Scientist: The target is an N-acetyltransferase from Deinococcus, with this sequence: MTDPFPYTFRLANMNDLETLATHRYEMFSDMGLKEKVDLEAMREAFVPWVKAQMQAETYLTFFAQKEGQVVAGAALMLVNWPPGHLDANPMRGYLLNVYTQPENRKKGLARLLVEQVIDECRRRKIRALSLHASEYGRPLYEKLGFQNTNEMRIQLGD

The starting minibinder is: MRRRVFSPEDFELLHDLLAEFARRFAEKNGRRGVTAEEYLRFWRAFLKVFDENGAEEVIRRFLR

The predicted pose of the binder on its target:
Amino acid sequence: MTDPFPYTFRLANMNDLETLATHRYEMFSDMGLKEKVDLEAMREAFVPWVKAQMQAETYLTFFAQKEGQVVAGAALMLVNWPPGHLDANPMRGYLLNVYTQPENRKKGLARLLVEQVIDECRRRKIRALSLHASEYGRPLYEKLGFQNTNEMRIQLGD
Amino acid sequence: MRRRVFSPEDFELLHDLLAEFARRFAEKNGRRGVTAEEYLRFWRAFLKVFDENGAEEVIRRFLR
Repeated sequence: MTDPFPYTFRLANMNDLETLATHRYEMFSDMGLKEKVDLEAMREAFVPWVKAQMQAETYLTFFAQKEGQVVAGAALMLVNWPPGHLDANPMRGYLLNVYTQPENRKKGLARLLVEQVIDECRRRKIRALSLHASEYGRPLYEKLGFQNTNEMRIQLGD
Repeated sequence: MRRRVFSPEDFELLHDLLAEFARRFAEKNGRRGVTAEEYLRFWRAFLKVFDENGAEEVIRRFLR
């Protein structure tokens, strides 16, 4: 019998910038956005942006590894938010870049990484964690307790 | 209750300790490894003890 869960976990560091960019590129590519969006330009913009956020400690990435190689990730972006009915803490979380390499899918990695993000929010006393769900990811997030809200978006173009 | 700042080094240490605990747990139960659900359950137990008492208490409770 093979090991049913041969993974370890770590946080991303500054040596991982290309891996982070690749995960974001592949995530959007898997969503069918390659024909609609210049993903190379997005990748080029993302690297310096995520480096700055990591230096400011406002973007944390949880990695899963197999045999020393990163195979999946999920990121927590910390957002300054007006205090409101949820609590006086002006810090909110935004879940981003949930990506698993195709070969390692259906092993519980995305769930476990998102649970770690949720746990980190709890440790920081962050009471709201938001995301924009793809159709593919929605069942996982609903199972974990994410709910639709009344947040709305207008696309302003140009 | 005392909360510890969670550094990248502590995060990696805790997962290394958990991997060793999981290996011992699996061996004790005649298994090749643990499931994802078991890993998450153990992780949360480790995190709770770490937050209250630090890494040495995690070692004492789970790896002794």

Colleague: All structures and binding outcomes here are computed predictions, not measurements.

Scientist: So if I introduce F11L into the binder, does predicted binding go down?

Colleague: Yes, it drops. Binder Phe11, in the first helix, rests against the target's strand residues Phe9, Arg10, Leu11 and Phe62. With leucine, the binder has no reliable placement. The smaller side chain probably cannot cover that largely hydrophobic patch. The starting design remains our template.

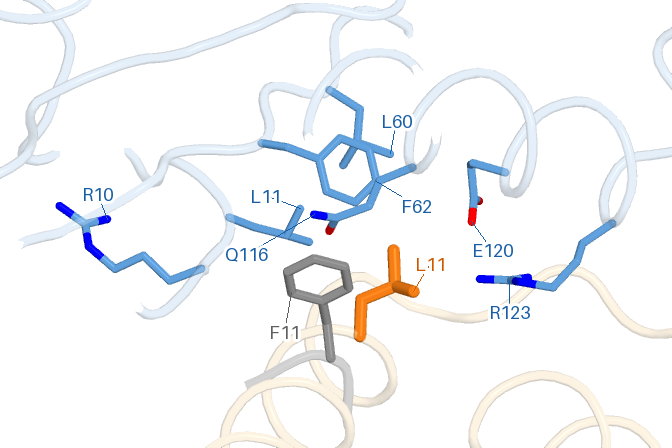
F11L, with the old side chain in gray, the new one in orange, and target residues including Arg10, Leu11 and Phe62 in blue. These views use one predicted model apiece and draw its polar contacts as dashes; some don't hold up in repeat predictions, and the text doesn't count them.

Scientist: After H15G and R32S together, is predicted binding going down?

Colleague: Yes, it goes down, and the pose becomes uncertain. Binder His15 lay against target Phe9, while the loop residue Arg32 touched target Met1 and Thr2 and hydrogen-bonded to the Met1 backbone. Glycine removes a side chain and may loosen the first helix, and serine has little reach, so either could be responsible.

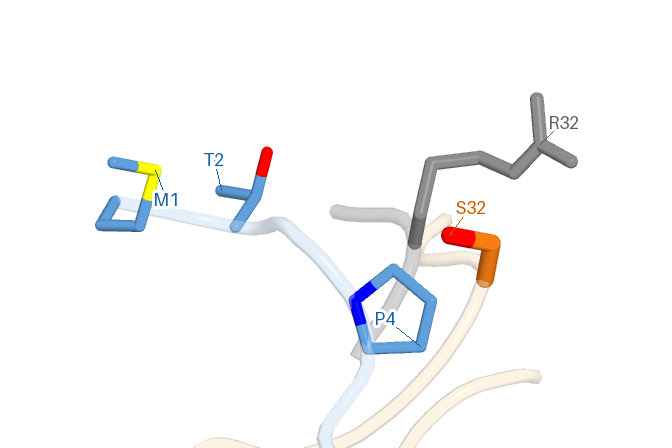
R32S beside target Met1, Thr2 and Pro4.

Scientist: Is the effect of F11L with A36V on predicted affinity positive, negative, or null?

Colleague: Negative. Binder Ala36, in the second helix, touched target Phe5, but this variant has no dependable pose. F11L does that alone, so we learn little about valine.

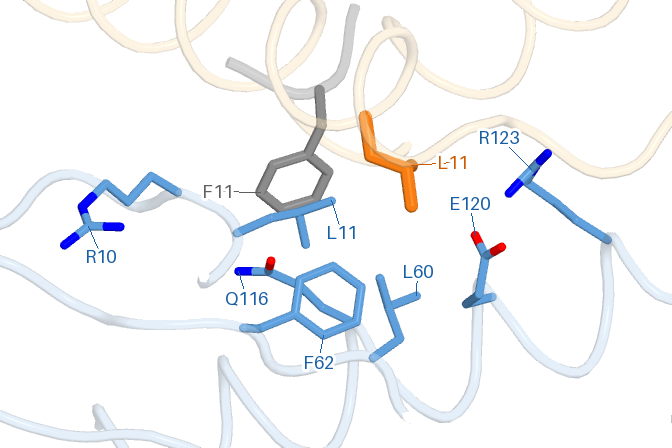
F11L near target Arg10, Leu11 and Phe62.

Scientist: If I introduce L47K, does predicted binding go down?

Colleague: Yes, it drops, with no clear docking position. Binder Leu47, in the second helix, leans on Asp119 and Arg123 of a target helix. Lysine could in principle pair with the aspartate, but it likely packs less well and brings positive charge close to the arginine.

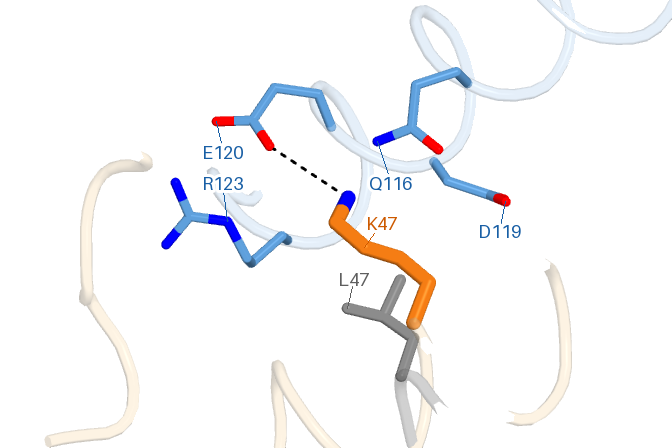
L47K near target Asp119, Glu120 and Arg123.

Scientist: After E37Q, is binding expected to fall?

Colleague: No, it stays about level. Binder Glu37, in the second helix, forms a salt bridge with target Arg111, whereas glutamine finds no lasting partner. The bridge seems dispensable, perhaps because water competes for those charges. The template keeps Glu37.

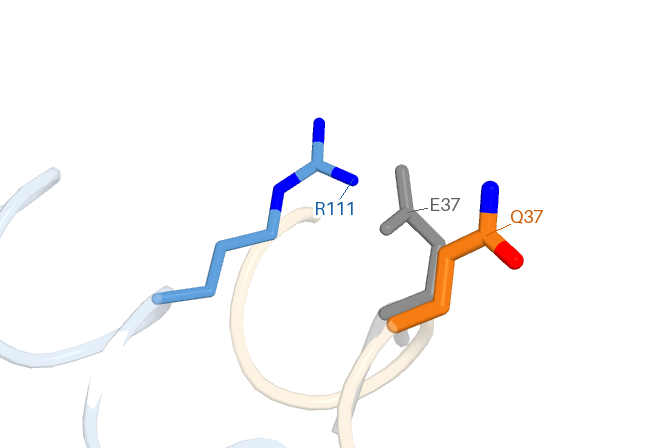
E37Q beside target Arg111.

Scientist: What is the predicted effect of F11L with R44H?

Colleague: Negative. Binder Arg44, in the second helix, made salt bridges with target Glu115 and Asp119, though it sat near the like-charged Arg122. Histidine is shorter and mostly neutral, but F11L alone could account for the uncertain pose that results.

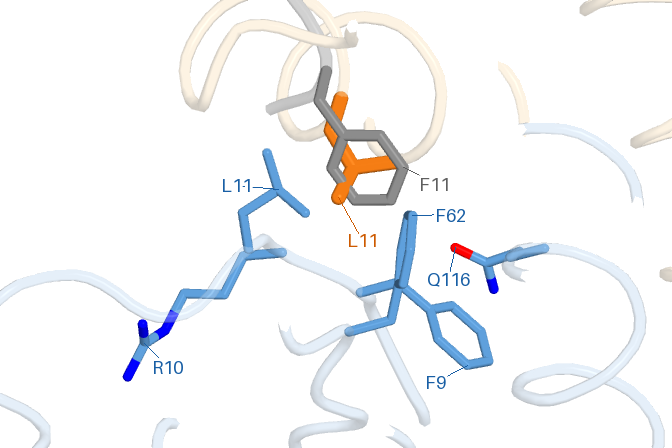
F11L among target Phe9, Arg10, Leu11 and Phe62.

Scientist: So if I combine F11L with R32E, does predicted binding go down?

Colleague: Yes, it drops, and the binder has no settled position. Reversing the charge of binder Arg32, beside target Met1 and Thr2, does not make up for losing the Phe11 ring. Whether it does harm itself is unclear.

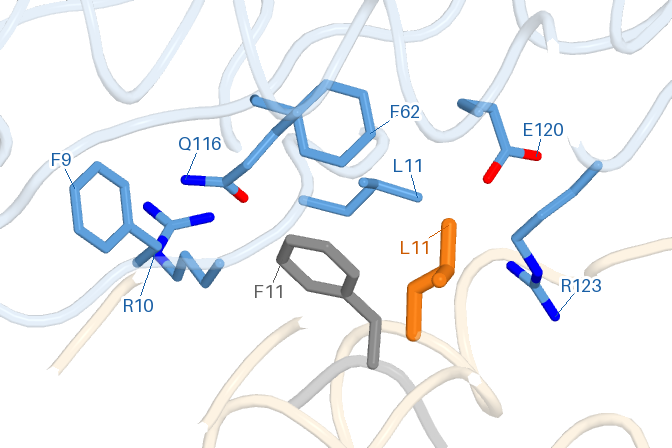
F11L near target Phe9, Leu11, Phe62 and Glu120.

Scientist: After F11N, is predicted binding going down?

Colleague: Yes, it goes down, without a trustworthy pose. Asparagine is small and polar, plausibly a poor match for target Phe9, Leu11 and Phe62. Since hydrophobic leucine also loses, the ring's size or shape probably matters too.

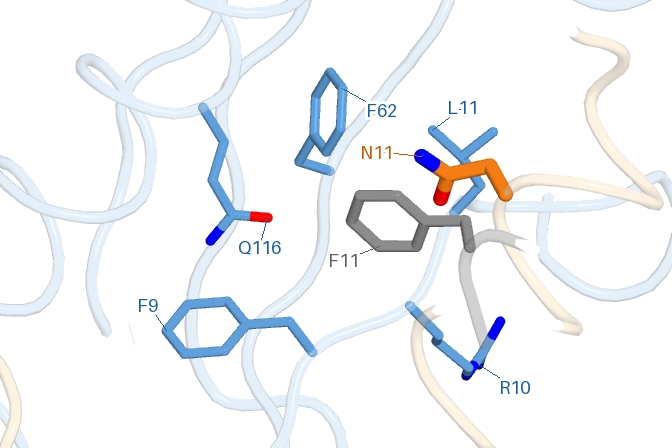
F11N facing target Phe9, Leu11 and Phe62.

Scientist: Is the predicted effect of F6L with F11M positive, negative, or null?

Colleague: Negative, and the placement is unreliable. Binder Phe6, in the opening loop, lay against target Arg123, and Phe11 covered the strand patch. Flexible methionine may be no substitute for a flat ring, but with both rings gone I cannot assign the loss.

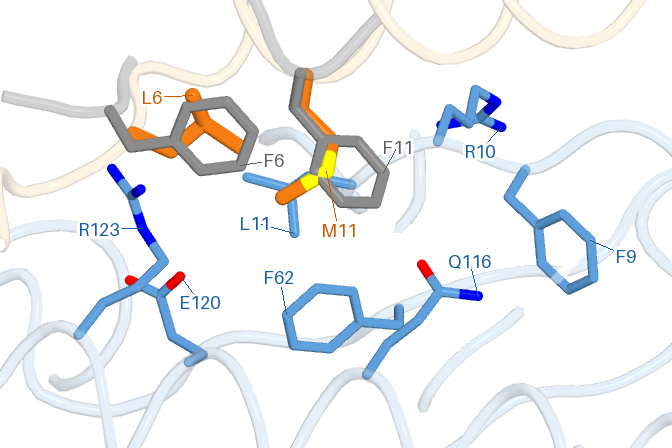
F11M and F6L near target Phe9, Leu11, Phe62 and Arg123.

Scientist: If I introduce P8A and A36L, does predicted binding go down?

Colleague: No, it holds about steady. Binder Ala8, in the first helix, touches target Leu11 as proline did. Position 36 trades target Phe5 for Gly108, Arg111 and Leu112, and binder Arg44 now rests against target Asp119. The rearrangement brings no clear gain, so neither edit is kept.

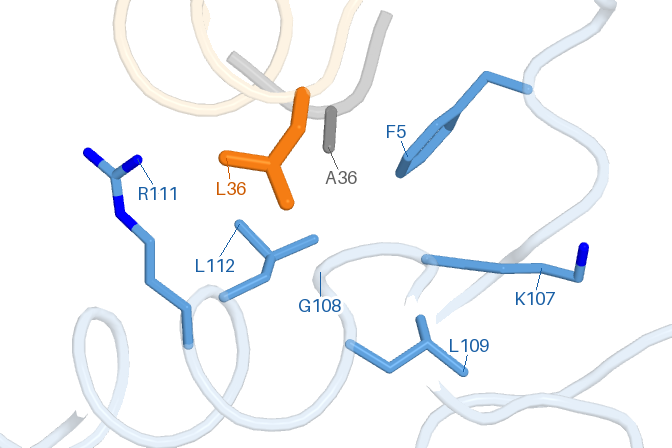
A36L among target Phe5, Gly108, Arg111 and Leu112.

Scientist: After R4M and L40R, is predicted binding going down?

Colleague: No, it goes up instead. Binder position 4, in the opening loop, only grazes target Arg123 before and after. In the second helix, Leu40 touched target Glu115, whereas Arg40 forms a salt bridge with it and lies along Leu112 and Arg111, despite the latter's like charge.

Binder Phe11 also gains contact with target Gln116 and His15 hydrogen-bonds to it, while Leu47 leaves target Arg123. The new bridge is a plausible cause, though the edits are not separated. Both enter the template.

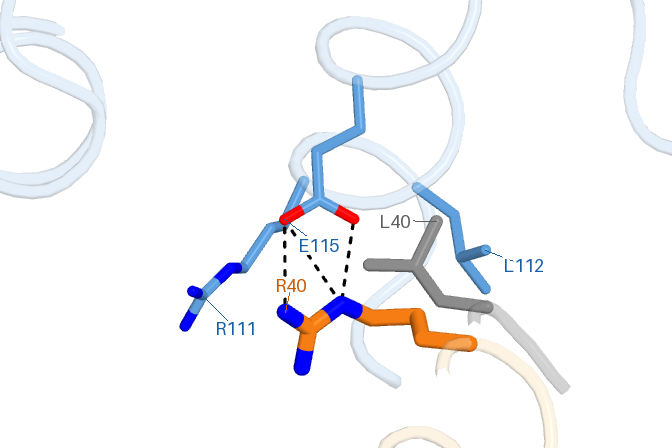
L40R beside target Arg111, Leu112 and Glu115.

Scientist: What is the effect of D51R on predicted affinity?

Colleague: Negative. Binder Asp51, in the second helix, bridged to target Arg123 in the starting design and just brushes it in this template. Arginine puts a positive charge next to that residue, so repulsion is the likely cost. Asp51 stays.

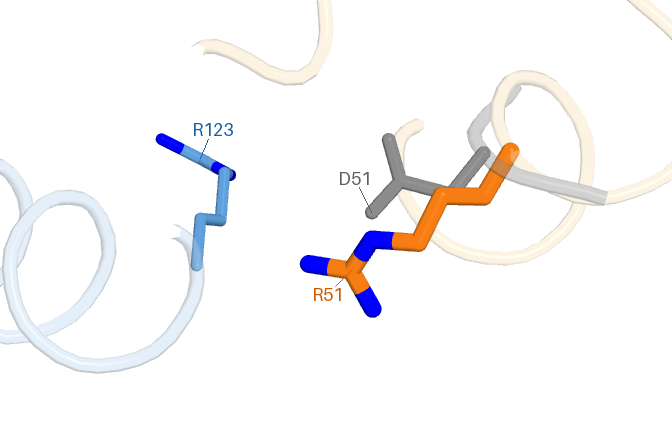
D51R beside target Arg123.

Scientist: So if I introduce R44K, does predicted binding go down?

Colleague: No, it holds roughly steady. Binder Arg44 has a salt bridge with target Glu115, which lysine hardly reaches. Perhaps that costs little because Arg40 also pairs with Glu115. The template is unchanged.

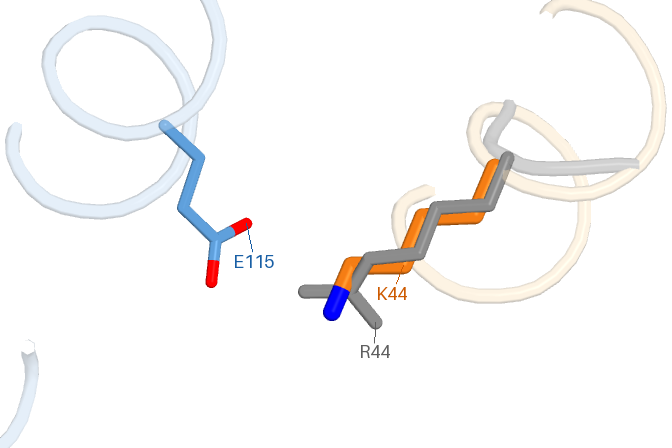
R44K beside target Glu115.

Scientist: After E12N, is binding expected to weaken?

Colleague: No, it strengthens. Binder Glu12, in the first helix, rested against target Arg10 without a salt bridge. Asparagine keeps that contact and hydrogen-bonds to the backbone of target Leu11, so a short amide seems well suited to this strand. Binder His15 also gains a backbone hydrogen bond with target Thr8, while Arg40 loses its packing against target Arg111. E12N joins the template.

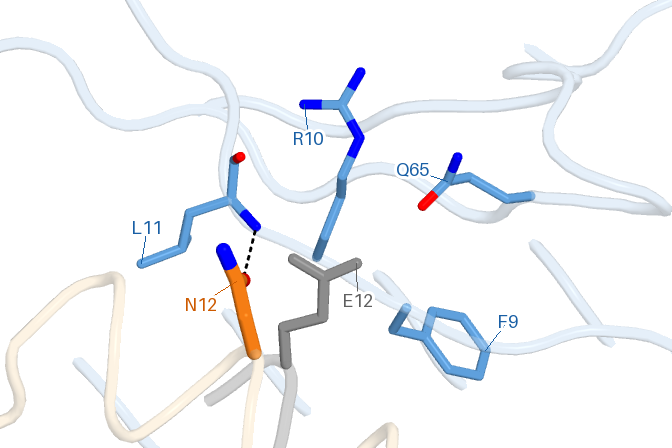
E12N near target Phe9, Arg10 and Leu11.

Scientist: Is the predicted effect of R40Q positive, negative, or null?

Colleague: Negative. Binder Gln40 still touches target Leu112, but the salt bridge and packing with Glu115 give way to a hydrogen bond. Binder Tyr39 gains a hydrogen bond to target Thr8, and the like charge near Arg111 is gone, yet neither compensates. That suggests the charge pair is valuable, and Arg40 stays.

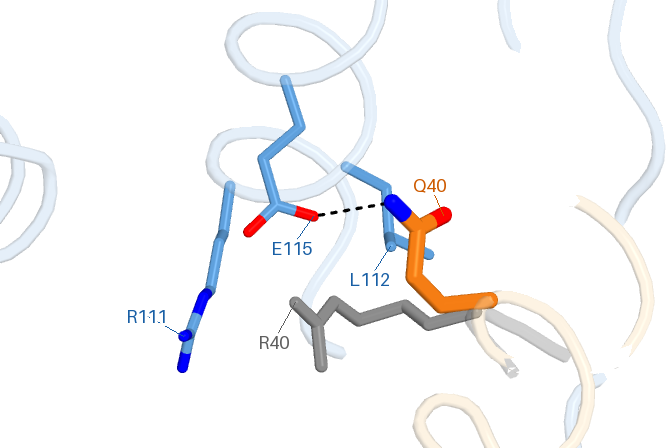
R40Q beside target Arg111, Leu112 and Glu115.

Scientist: If I introduce Y39P, does predicted binding go down?

Colleague: Yes, it drops sharply, leaving no credible pose. Binder Tyr39 sets its ring against target Phe5 and Phe9. Proline removes that aromatic surface and, lacking a backbone amide hydrogen, probably distorts the second helix too.

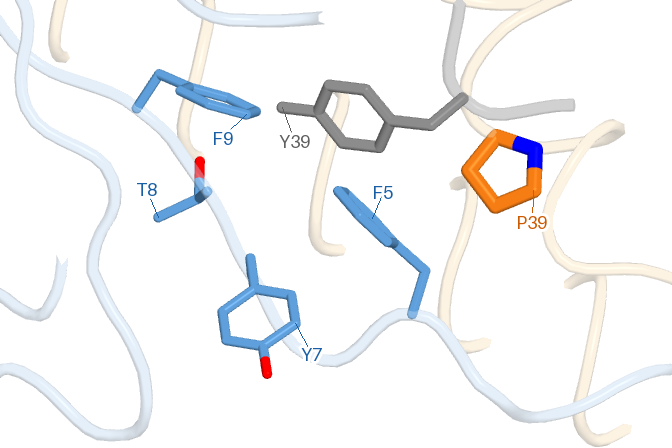
Y39P laid onto the template's pose, near target Phe5, Tyr7, Thr8 and Phe9.

Scientist: After R32M and Y39F, is predicted binding going down?

Colleague: Yes, it goes down. Binder Arg32 only skimmed target Pro4, and methionine makes no stable contact. Phe39 keeps target Phe5 and Phe9 and adds Leu112, but the backbone hydrogen bond between binder His15 and target Thr8 disappears. These contacts do not show which edit is responsible, and neither is kept.

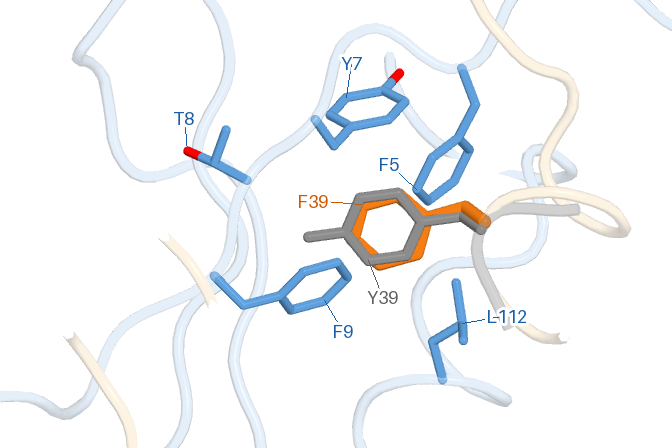
Y39F among target Phe5, Phe9 and Leu112.

Scientist: And the effect of H15F on predicted affinity?

Colleague: Positive. Binder His15 touched target Phe9 and had that backbone bond with Thr8. Phenylalanine goes without the bond but spreads across Phe9, Arg10, Phe62 and Gln116. Binder Phe11 gives up target Phe9, Arg10 and Gln116 and picks up Glu120. Binder Arg40 regains target Arg111, and Trp43 meets target Gln116. The larger, less polar ring apparently shares the hydrophobic patch with Phe11 and covers it better. H15F is kept.

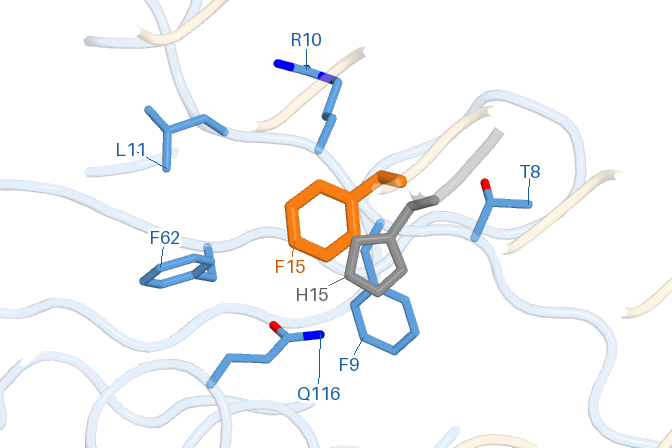
H15F among target Phe9, Arg10, Phe62 and Gln116.

Scientist: Which design comes out best overall?

Colleague: The one carrying R4M, E12N, H15F and L40R. It is predicted to bind far better than the start, with a confidently modelled interface. Its sequence is: MRRMVFSPEDFNLLFDLLAEFARRFAEKNGRRGVTAEEYRRFWRAFLKVFDENGAEEVIRRFLR

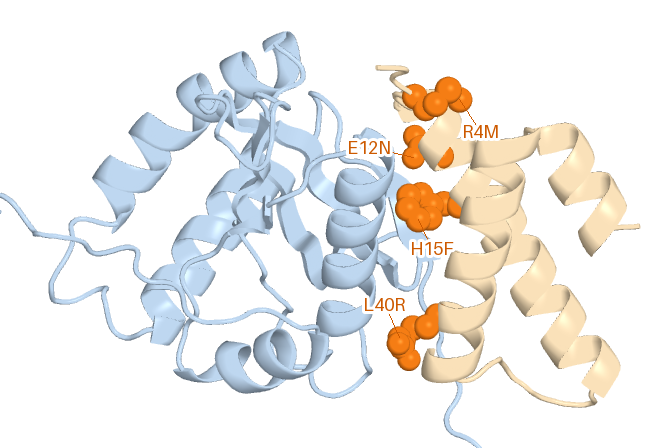
The final complex, with the target pale blue, the binder pale orange, and side chains that differ from the start as orange spheres.

Scientist: So what does this target want from a binder?

Colleague: The predictions favor aromatic rings at binder positions 11 and 15, together covering target Phe9, Leu11 and Phe62, with a short amide at 12 bonding to the Leu11 backbone. Tyr39 supplies another ring against target Phe5, Phe9 and Leu112.

Along the target helix, they favor arginine at binder position 40 to pair with Glu115, leucine at 47 against Asp119 and Arg123, and aspartate at 51, which bridges to Arg123 in the final model. Binder Trp43 also hydrogen-bonds to target Asp119, though no trial tests it. The salt bridges from binder positions 37 and 44 appear less important.

They disfavor smaller, nonaromatic side chains at binder position 11, proline at 39, neutral glutamine at 40, and positive charge at 47 or 51, next to the target's Arg123.